The surface of desulfoferrodoxin covered by the nanobody described here lay near the target's N terminus, where short strands and their adjoining loops formed a patch rich in cysteine, glycine and aliphatic residues. All structures and all statements about binding came from computation, and none from experiment.

Target sequence: MAEKLEVYKCELCGNIVEVLHGGAGELVCCGKPMNLLNENTVDAAKEKHVPVIEKTNDGIIVKVGSVAHPMEEKHFIQWIELIANGKAYRQHLSPGDKPEACFPLITGPLKVREYCNLHGLWSSEG

Starting nanobody (VHH) sequence: EVQLLESGGGEVQPGGSLRLSCAASGFTVSEYLLSWYRQAPGKQREWVSTIYPEGITYYAESVKGRFTISRDNAKNTLYLQMSSLRAEDTAVYYCAKFPTSGPFQIIVSDSDIYWGQGTLVTVKP

Here is the predicted structure of the unmutated complex.
């Protein structure tokens, strides 16, 4: 059963979807059940993947990670997402961009996620 | 009324070959994404292969290089050519038509998928 905010990927064609509302149905792409991306489960460098939250007077900066992740054509952070107060913000990134994103000042608990095209979905809270 | 009838199963020695057929009625096979699935005793049904309307094909890693999915549009029939068969290929094989023509589907229950009755393939030990 899909749940809100879950991210699924088709291993055949590469389609990625994020669940806005969880229902009883199974997500299928290319005639095959889609693969749920579990956060923080791929065996890769945590210092380059776990997002870091910096709260400032003017907003929130999310960096990936405490050591900057590569931003190369075949290996890069595709987006950074901030989830708080019933809102979701997403900054899409391209090779050559800095592996970071700025978001509006938001009070309360924060969850951030990033997707690495080779090493999957990673998250932290603040 | 959508119907799928599998045939061509049977007993075979390891390394042997079989060709499965899936005769379709109630829809045109060339207009839909169609798949083969299989279910071994005591296991969940698993995906084997998919063919797209435009002819692109995909295969599970365990069968890649040994199985070929194809169709005959004039006979409205889907095929699975199996070769180099192994004991692990023993299963009931099903063809499947998903409810819409696109690759992305939401399946609430097995009744959303049109399945055939299945055809048994037994590869002797």
């Amino acid at each position: 059963m899909a749940e809100k905010l879950e991210v699924y990927k088709c291993e055949l064609c590469g389609n990625i979807v994020e669940v806005l509302h969880g229902g009883a149905g199974e997500l299928v792409c290319c005639g095959k059940p889609m693969n749920l991306l579990n956060e923080n489960t791929v065996d890769a460098a945590k210092e380059k993947h776990v997002p870091v939250i910096e709260k400032t007077n003017d907003g929130i900066i999310v960096k990936v990670g405490s050591v900057a992740h590569p931003m190369e054509e075949k290996h890069f952070i595709q987006w950074i997402e901030l989830i708080a107060n019933g809102k979701a913000y997403r900054q899409h990134l391209s090779p050559g961009d800095k592996p970071e994103a700025c978001f509006p000042l938001i009070t309360g608990p924060l969850k951030v996620r990033e997707y690495c095209n080779l090493h999957g979905l990673w998250s932290s809270e603040g | 009324e959508v119907q799928l009838l599998e045939s061509g199963g049977g007993e075979v020695q390891p390394g042997g070959s079989l060709r499965l057929s899936c005769a379709a009625s109630g829809f045109t096979v060339s207009e839909y994404l169609l798949s083969w699935y299989r279910q071994a005793p005591g296991k969940q049904r698993e995906w084997v292969s998919t063919i797209y309307p435009e002819g692109i094909t995909y295969y599970a890693e365990s069968v890649k290089g040994r199985f070929t999915i194809s169709r005959d549009n004039a006979k409205n029939t889907l095929y699975l050519q199996m070769s180099s068969l192994r004991a692990e290929d023993t299963a009931v094989y099903y063809c499947a038509k998903f409810p819409t023509s696109g690759p992305f589907q939401i399946i609430v229950s097995d009744s959303d998928i049109y399945w055939g009755q299945g055809t048994l393939v037994t590869v002797k030990p």

The patch comprised target strand residues N15, V17 and E26 to C29, and loop residues L12, C13, A24, G25 and C30 to M34. Numbering ran sequentially along each chain, not by an antibody scheme. Each step mutated the best nanobody so far, called the template.

Step 1 introduced Y52H/Q105Y/I113V into CDR2 and CDR3 of the starting design, which could not be placed reliably on the target. Predicted binding was stronger, and this variant became the template. Y105 grazed target V28, while H52 and V113 made no lasting contact, so the contacts explained little and no single mutation could be credited.

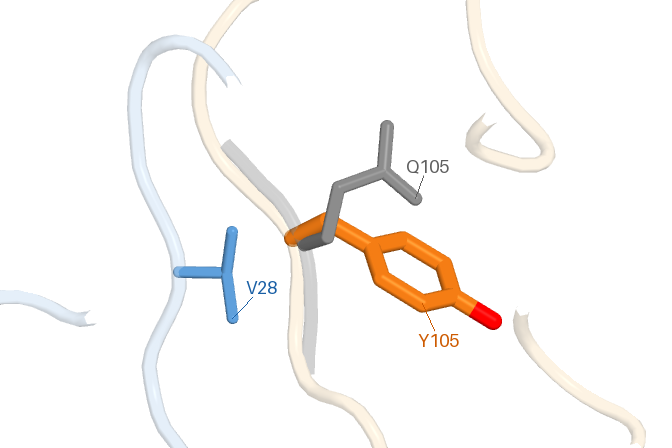
Q105Y beside target V28, with the old side chain gray, the new one orange and the target blue. In every panel, a dashed line is a polar contact in that particular model; a bond that most other predictions lack is treated as absent in the text.

Step 2 combined L34M/F98W/F104I. Binder L34 in CDR1 had no stable partner; in CDR3, F98 lay against target V28 and G31, and F104 against target V17, C29 and M34. Predicted binding was essentially unchanged, and the template was kept. W98 retained the same partners, whereas I104 met target N15 and C29. Contacts elsewhere were both gained and lost, so small effects may have cancelled.

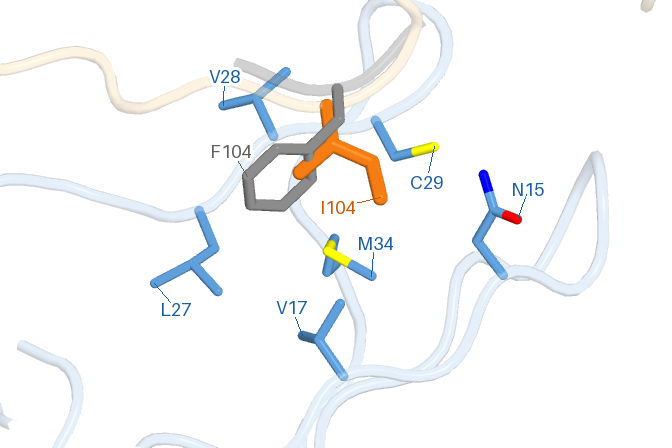
F104I among target N15, V17, L27, V28, C29 and M34.

Step 3 made F98W alone, at the ring resting on target V28 and G31. The variant was predicted to bind slightly more tightly and was carried forward. Tryptophan touched the same residues, and its larger ring probably covered the valine and the exposed glycine backbone more fully.

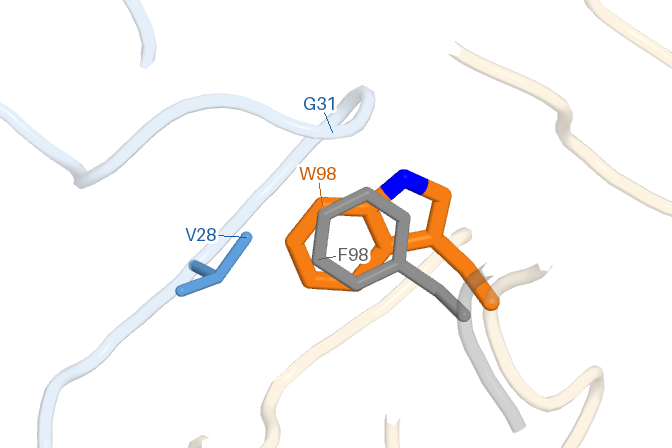
F98W next to target V28 and G31.

In step 4, V108T altered a CDR3 residue with no persistent target contact. The mutation was expected to make little difference and was not retained. T108, similar to valine in shape but polar, only brushed target A24 and G25, perhaps too lightly to matter.

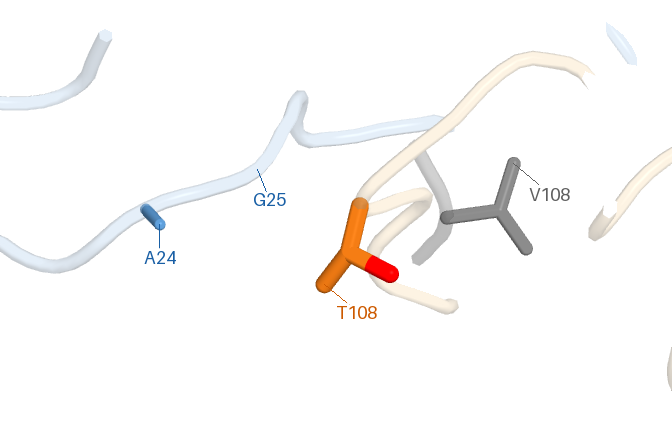
V108T near target A24 and G25, with the old binder superposed on the new pose.

Step 5 tested T50M/H52I/V108W. In CDR2, T50 had rested on target C30 and hydrogen-bonded to its backbone, and H52 had skimmed the same cysteine; V108 had no regular partner. Predicted binding was far weaker, and the set was discarded. No reliable pose remained. Loss of the threonine hydroxyl or crowding by larger side chains could have been responsible.

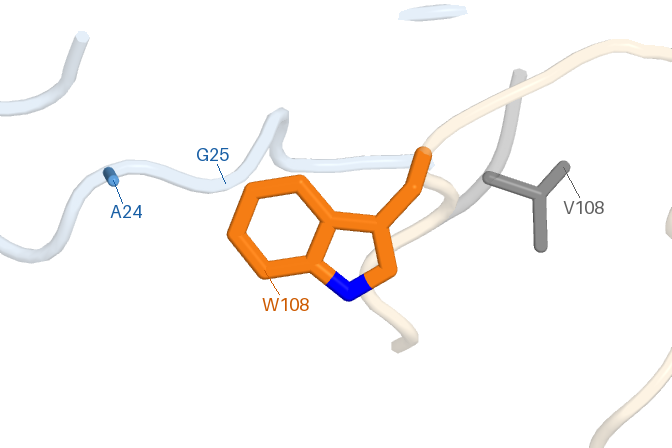
V108W near target A24 and G25, with the old binder overlaid on the new pose.

Step 6, F104Y, added a hydroxyl to the ring contacting target V17. This was expected to hurt binding, so phenylalanine stayed. Y104 lay against target C13 and N15 instead, and binder T50 lost its packing with target C30. The hydroxyl may have been poorly suited to the nonpolar site, a cost apparently not repaid by a new backbone hydrogen bond between V108 and target E26.

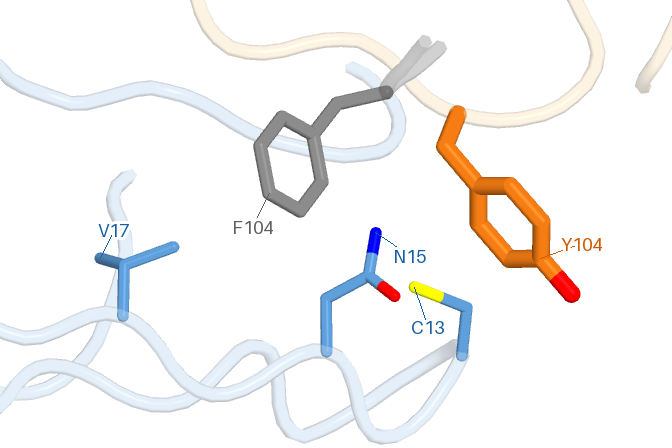
F104Y with target C13, N15 and V17.

Step 7 applied W98F/F104I/D110E within CDR3, where W98 covered target V28 and G31, F104 touched target V17, and D110 had no stable contact. The variant was predicted to bind more weakly and was dropped. F98 kept the same partners, I104 shifted to target N15 and C29, and E110 remained unengaged. Reversing step 3 plausibly accounted for part of the loss.

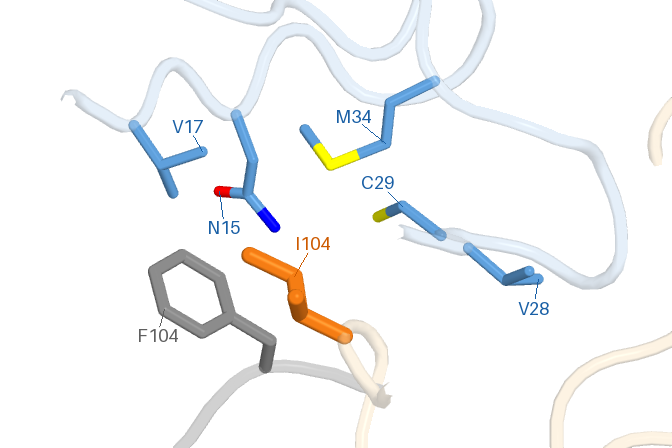
F104I with target N15, V17, V28, C29 and M34.

Step 8 brought together L34M/T100G/I106V, all at binder positions lacking persistent target contacts. The combination was expected to help and entered the template. V106 now lay against target G25, while binder M34 and G100 still had no partner. Glycine's flexibility or the smaller valine might have let CDR3 settle more closely, but their effects were not separated.

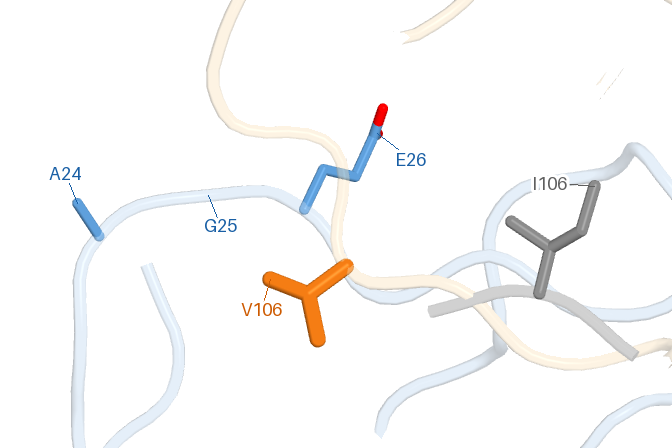
I106V near target A24, G25 and E26, with the old binder superposed on the new pose.

In step 9, I107H replaced a CDR3 residue that leaned on target V28 and formed a main-chain hydrogen bond with target E26. Predicted binding was weaker, and isoleucine was retained. H107 preserved the hydrogen bond but lost the valine contact, suggesting that the polar imidazole was a poor substitute for an aliphatic side chain here.

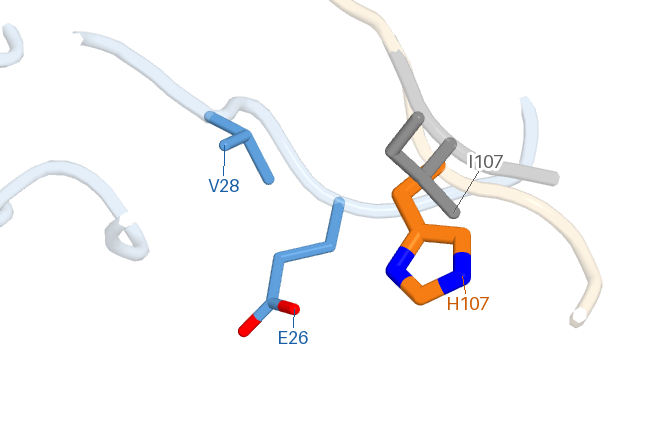
I107H beside target E26 and V28.

Step 10 was I56T/V108T. I56 in CDR2 had no lasting contact, and V108 by now touched target A24. Slightly tighter binding was predicted, and both mutations were adopted. T108 rested on target G25, while T56 stayed unengaged. Because V108T had been neutral in step 4, the gain could have reflected either I56T or the altered CDR3 context.

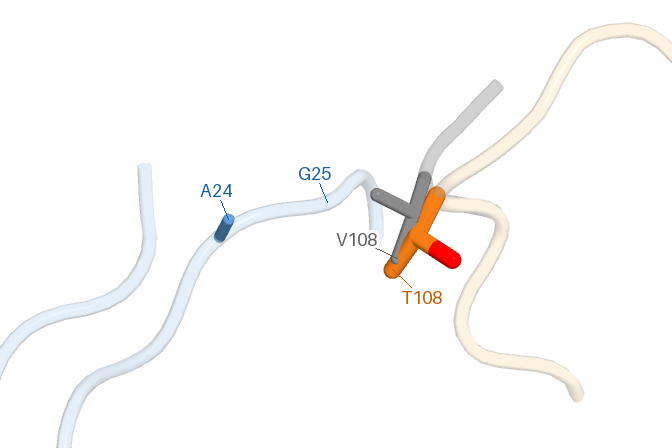
V108T alongside target A24 and G25.

Step 11 made S35T in CDR1, where serine only just reached target G31. The mutation was expected to help slightly and joined the template. T35 sat more fully against that glycine, although T108 lost its contact with target G25. The added methyl group probably filled space beside a target residue that had no side chain.

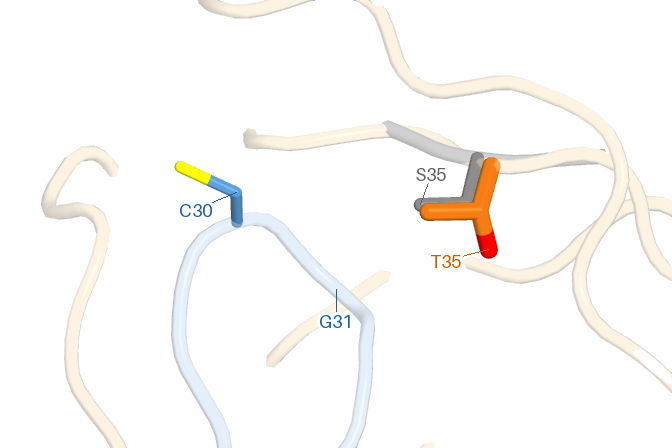
S35T next to target C30 and G31.

Step 12, Y58F, removed the hydroxyl from a CDR2 ring lying on target L12 and C13. Predicted binding was slightly weaker, so tyrosine remained. F58 kept both partners and added target C30, but T35 lost target G31 and F104 exchanged target L27 for N15 and C29. Tyrosine had shown no hydrogen bond to the target, so the cost may have come from a small shift across the interface.

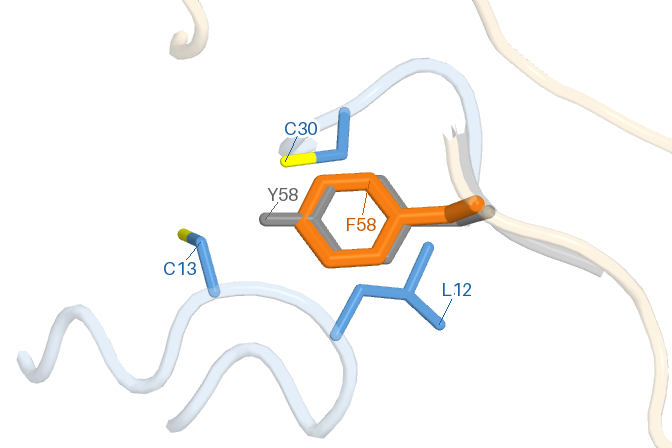
Y58F with target L12, C13 and C30.

Step 13 introduced W98Y/P103K into CDR3. W98 had covered target V28 and G31, and P103 had made a main-chain hydrogen bond with target C30. The pair was expected to hurt and was not kept. Those contacts survived, Y98 added a hydrogen bond to the target G31 backbone, and K103 lay against target C30, while Y58 lost target C13. The contacts did not readily explain the result; a smaller ring or the loss of proline's rigidity might have contributed.

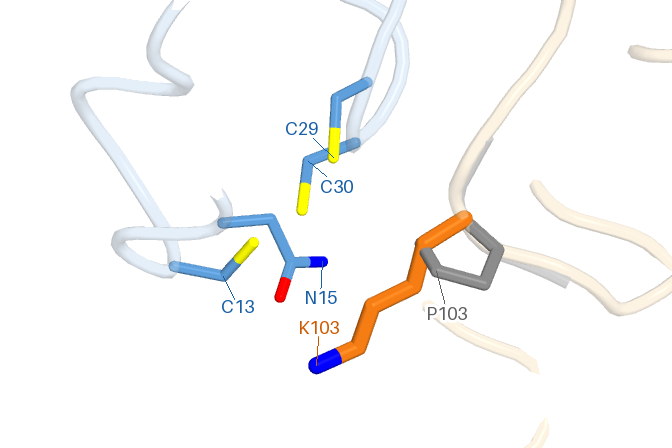
P103K among target C13, N15, C29 and C30.

In step 14, Y58I put a branched aliphatic residue in place of the ring on target L12 and C13. The variant was predicted to bind far more weakly, and the template stood. I58 touched target L12 and C30 but not C13, and binder T35, T50 and F104 lost their packing with target G31, C30 and V17, respectively. Comparison with Y58F suggested that the flat ring mattered much more than its hydroxyl.

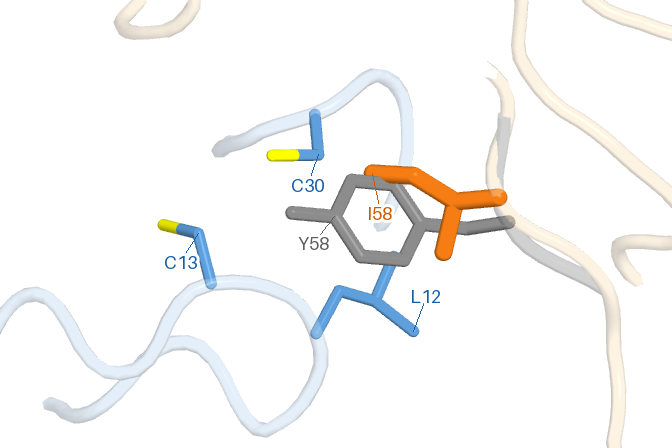
Y58I beside target L12, C13 and C30.

Step 15 tested T35A/T50Y/Y105R. T35 had touched target G31, T50 had contacted and hydrogen-bonded to target C30, and the Y105 backbone had paired with that of target V28. Predicted binding was much weaker, and none of the mutations was retained. The binder could no longer be positioned with confidence. As in step 5, a larger residue had replaced T50, which implicated that position without isolating it.

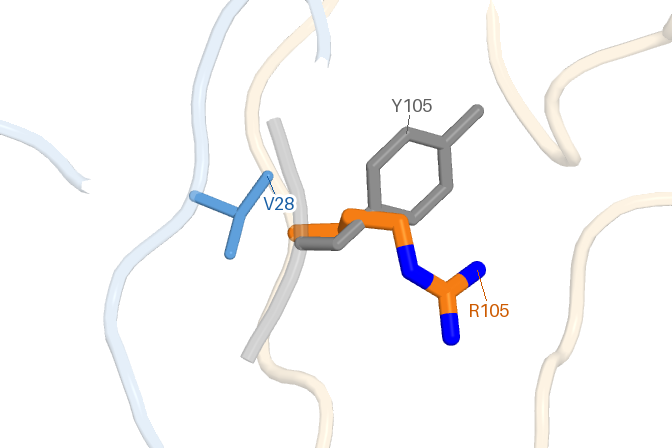
Y105R near target V28.

Step 16, W98N, exchanged the indole over target V28 and G31 for a small amide. This was expected to hurt severely, and tryptophan stayed. N98 made no stable contact, and T35 and I107 also lost their hold on target G31 and V28, respectively. An aromatic ring at position 98 therefore appeared to support neighbouring contacts as well as its own.

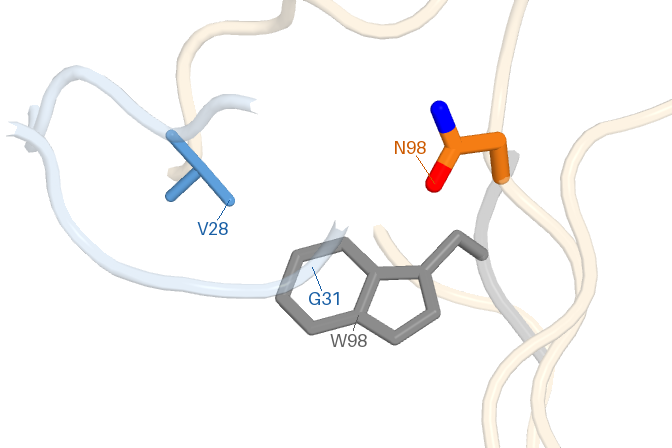
W98N with target V28 and G31.

Step 17 combined T56I/F104I/V106I. T56 had no regular partner, F104 sat among target V17, L27 and M34, and V106 touched target G25. Predicted binding was about the same, leaving the template in place. I56 remained unengaged, I104 moved to target N15 and C29, and I106 reached target L27 as well as G25, possibly compensating for the missing ring.

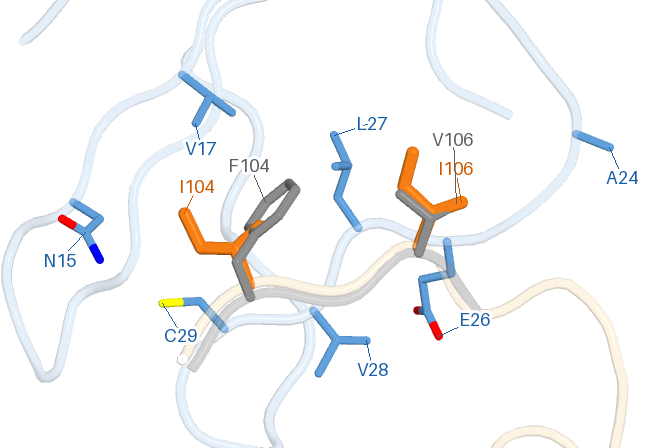
F104I/V106I with target N15, V17, A24 and E26 to C29.

Step 18 applied T35F/F104A/V106F. T35 had rested on target G31, F104 on target V17, L27 and M34, and V106 on target G25. Far weaker binding was predicted, and the variant was set aside. F35 contacted target C30 and G31, A104 only target C29, and F106 target A2 and L27. Binder L33, T50 and H52 all lost their packing with target C30. Crowding at position 35 and a cavity at 104 were both plausible causes.

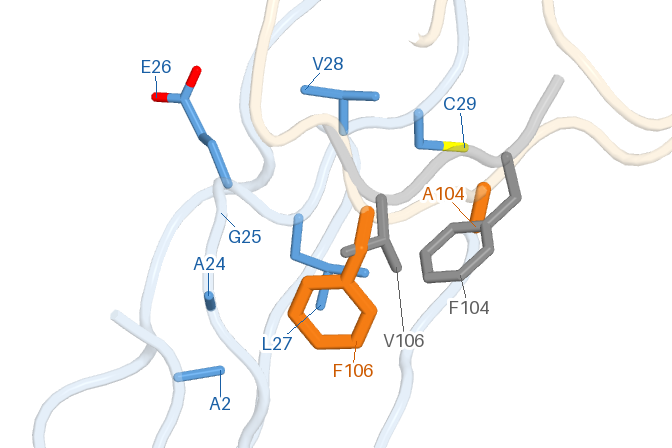
F104A/V106F with target A2 and A24 to C29.

Step 19 made Y58V/W98Y/P103L. Y58 had lain on target L12 and C13 and W98 on target V28 and G31, while P103 had hydrogen-bonded to the target C30 backbone. The variant was predicted to bind much more weakly and was rejected. It gave no dependable pose to inspect. Losing the ring at position 58 probably contributed, as in step 14, and positions 98 and 103 had also appeared sensitive as a pair in step 13.

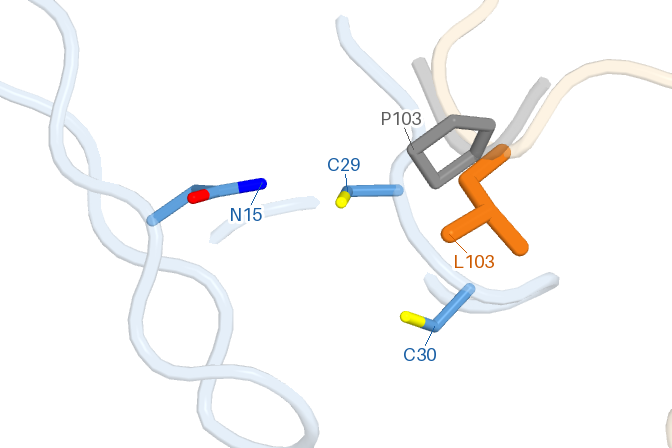
P103L near target N15, C29 and C30.

The best design overall was the template from step 11, carrying L34M/S35T/Y52H/I56T/F98W/T100G/Q105Y/I106V/V108T/I113V. It was predicted to bind far more tightly than the starting nanobody, although confidence in its modelled interface was only moderate.

Final sequence: EVQLLESGGGEVQPGGSLRLSCAASGFTVSEYLMTWYRQAPGKQREWVSTIHPEGTTYYAESVKGRFTISRDNAKNTLYLQMSSLRAEDTAVYYCAKWPGSGPFYVITSDSDVYWGQGTLVTVKP

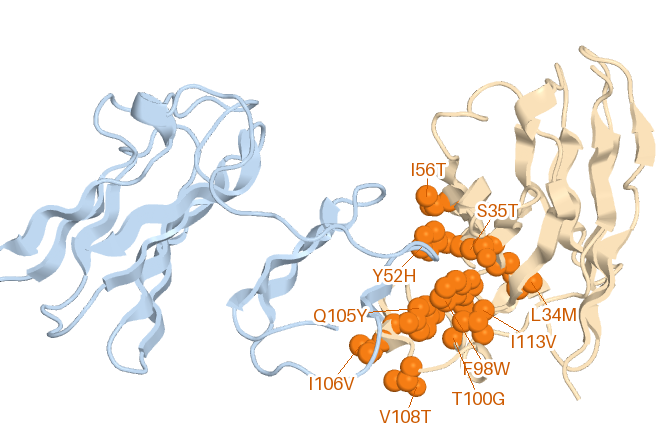
The final complex, with the target pale blue, the binder pale orange and side chains that differ from the start as orange spheres.

Taken together, the predictions favored a binder that laid CDR3 along the target strand, with main-chain hydrogen bonds joining P103, Y105 and I107 to target C30, V28 and E26, respectively. Nonpolar side chains accompanied this pairing: an aromatic residue at 98, preferably tryptophan, over target V28 and G31; isoleucine at 107 against target V28; and phenylalanine at 104 against target V17, L27 and M34, with isoleucine tolerated there in some combinations. A further ring at 58, preferably tyrosine, covered target L12 and C13.

Around target C30 and G31, the predictions favored compact threonines at binder positions 35 and 50, the latter hydrogen-bonding to the target backbone. Binder L33 and H52 flanked target C30, while framework Y37 hydrogen-bonded to the target G31 backbone and framework W47 lay against target L12 and K32. The changes most clearly expected to hurt were removal of the ring at 58 or 98, followed by the more polar tyrosine at 104 or histidine at 107. Bulky residues at 35 or 50, alanine at 104 and replacement of P103 also looked worth avoiding, although each was tested only alongside other mutations.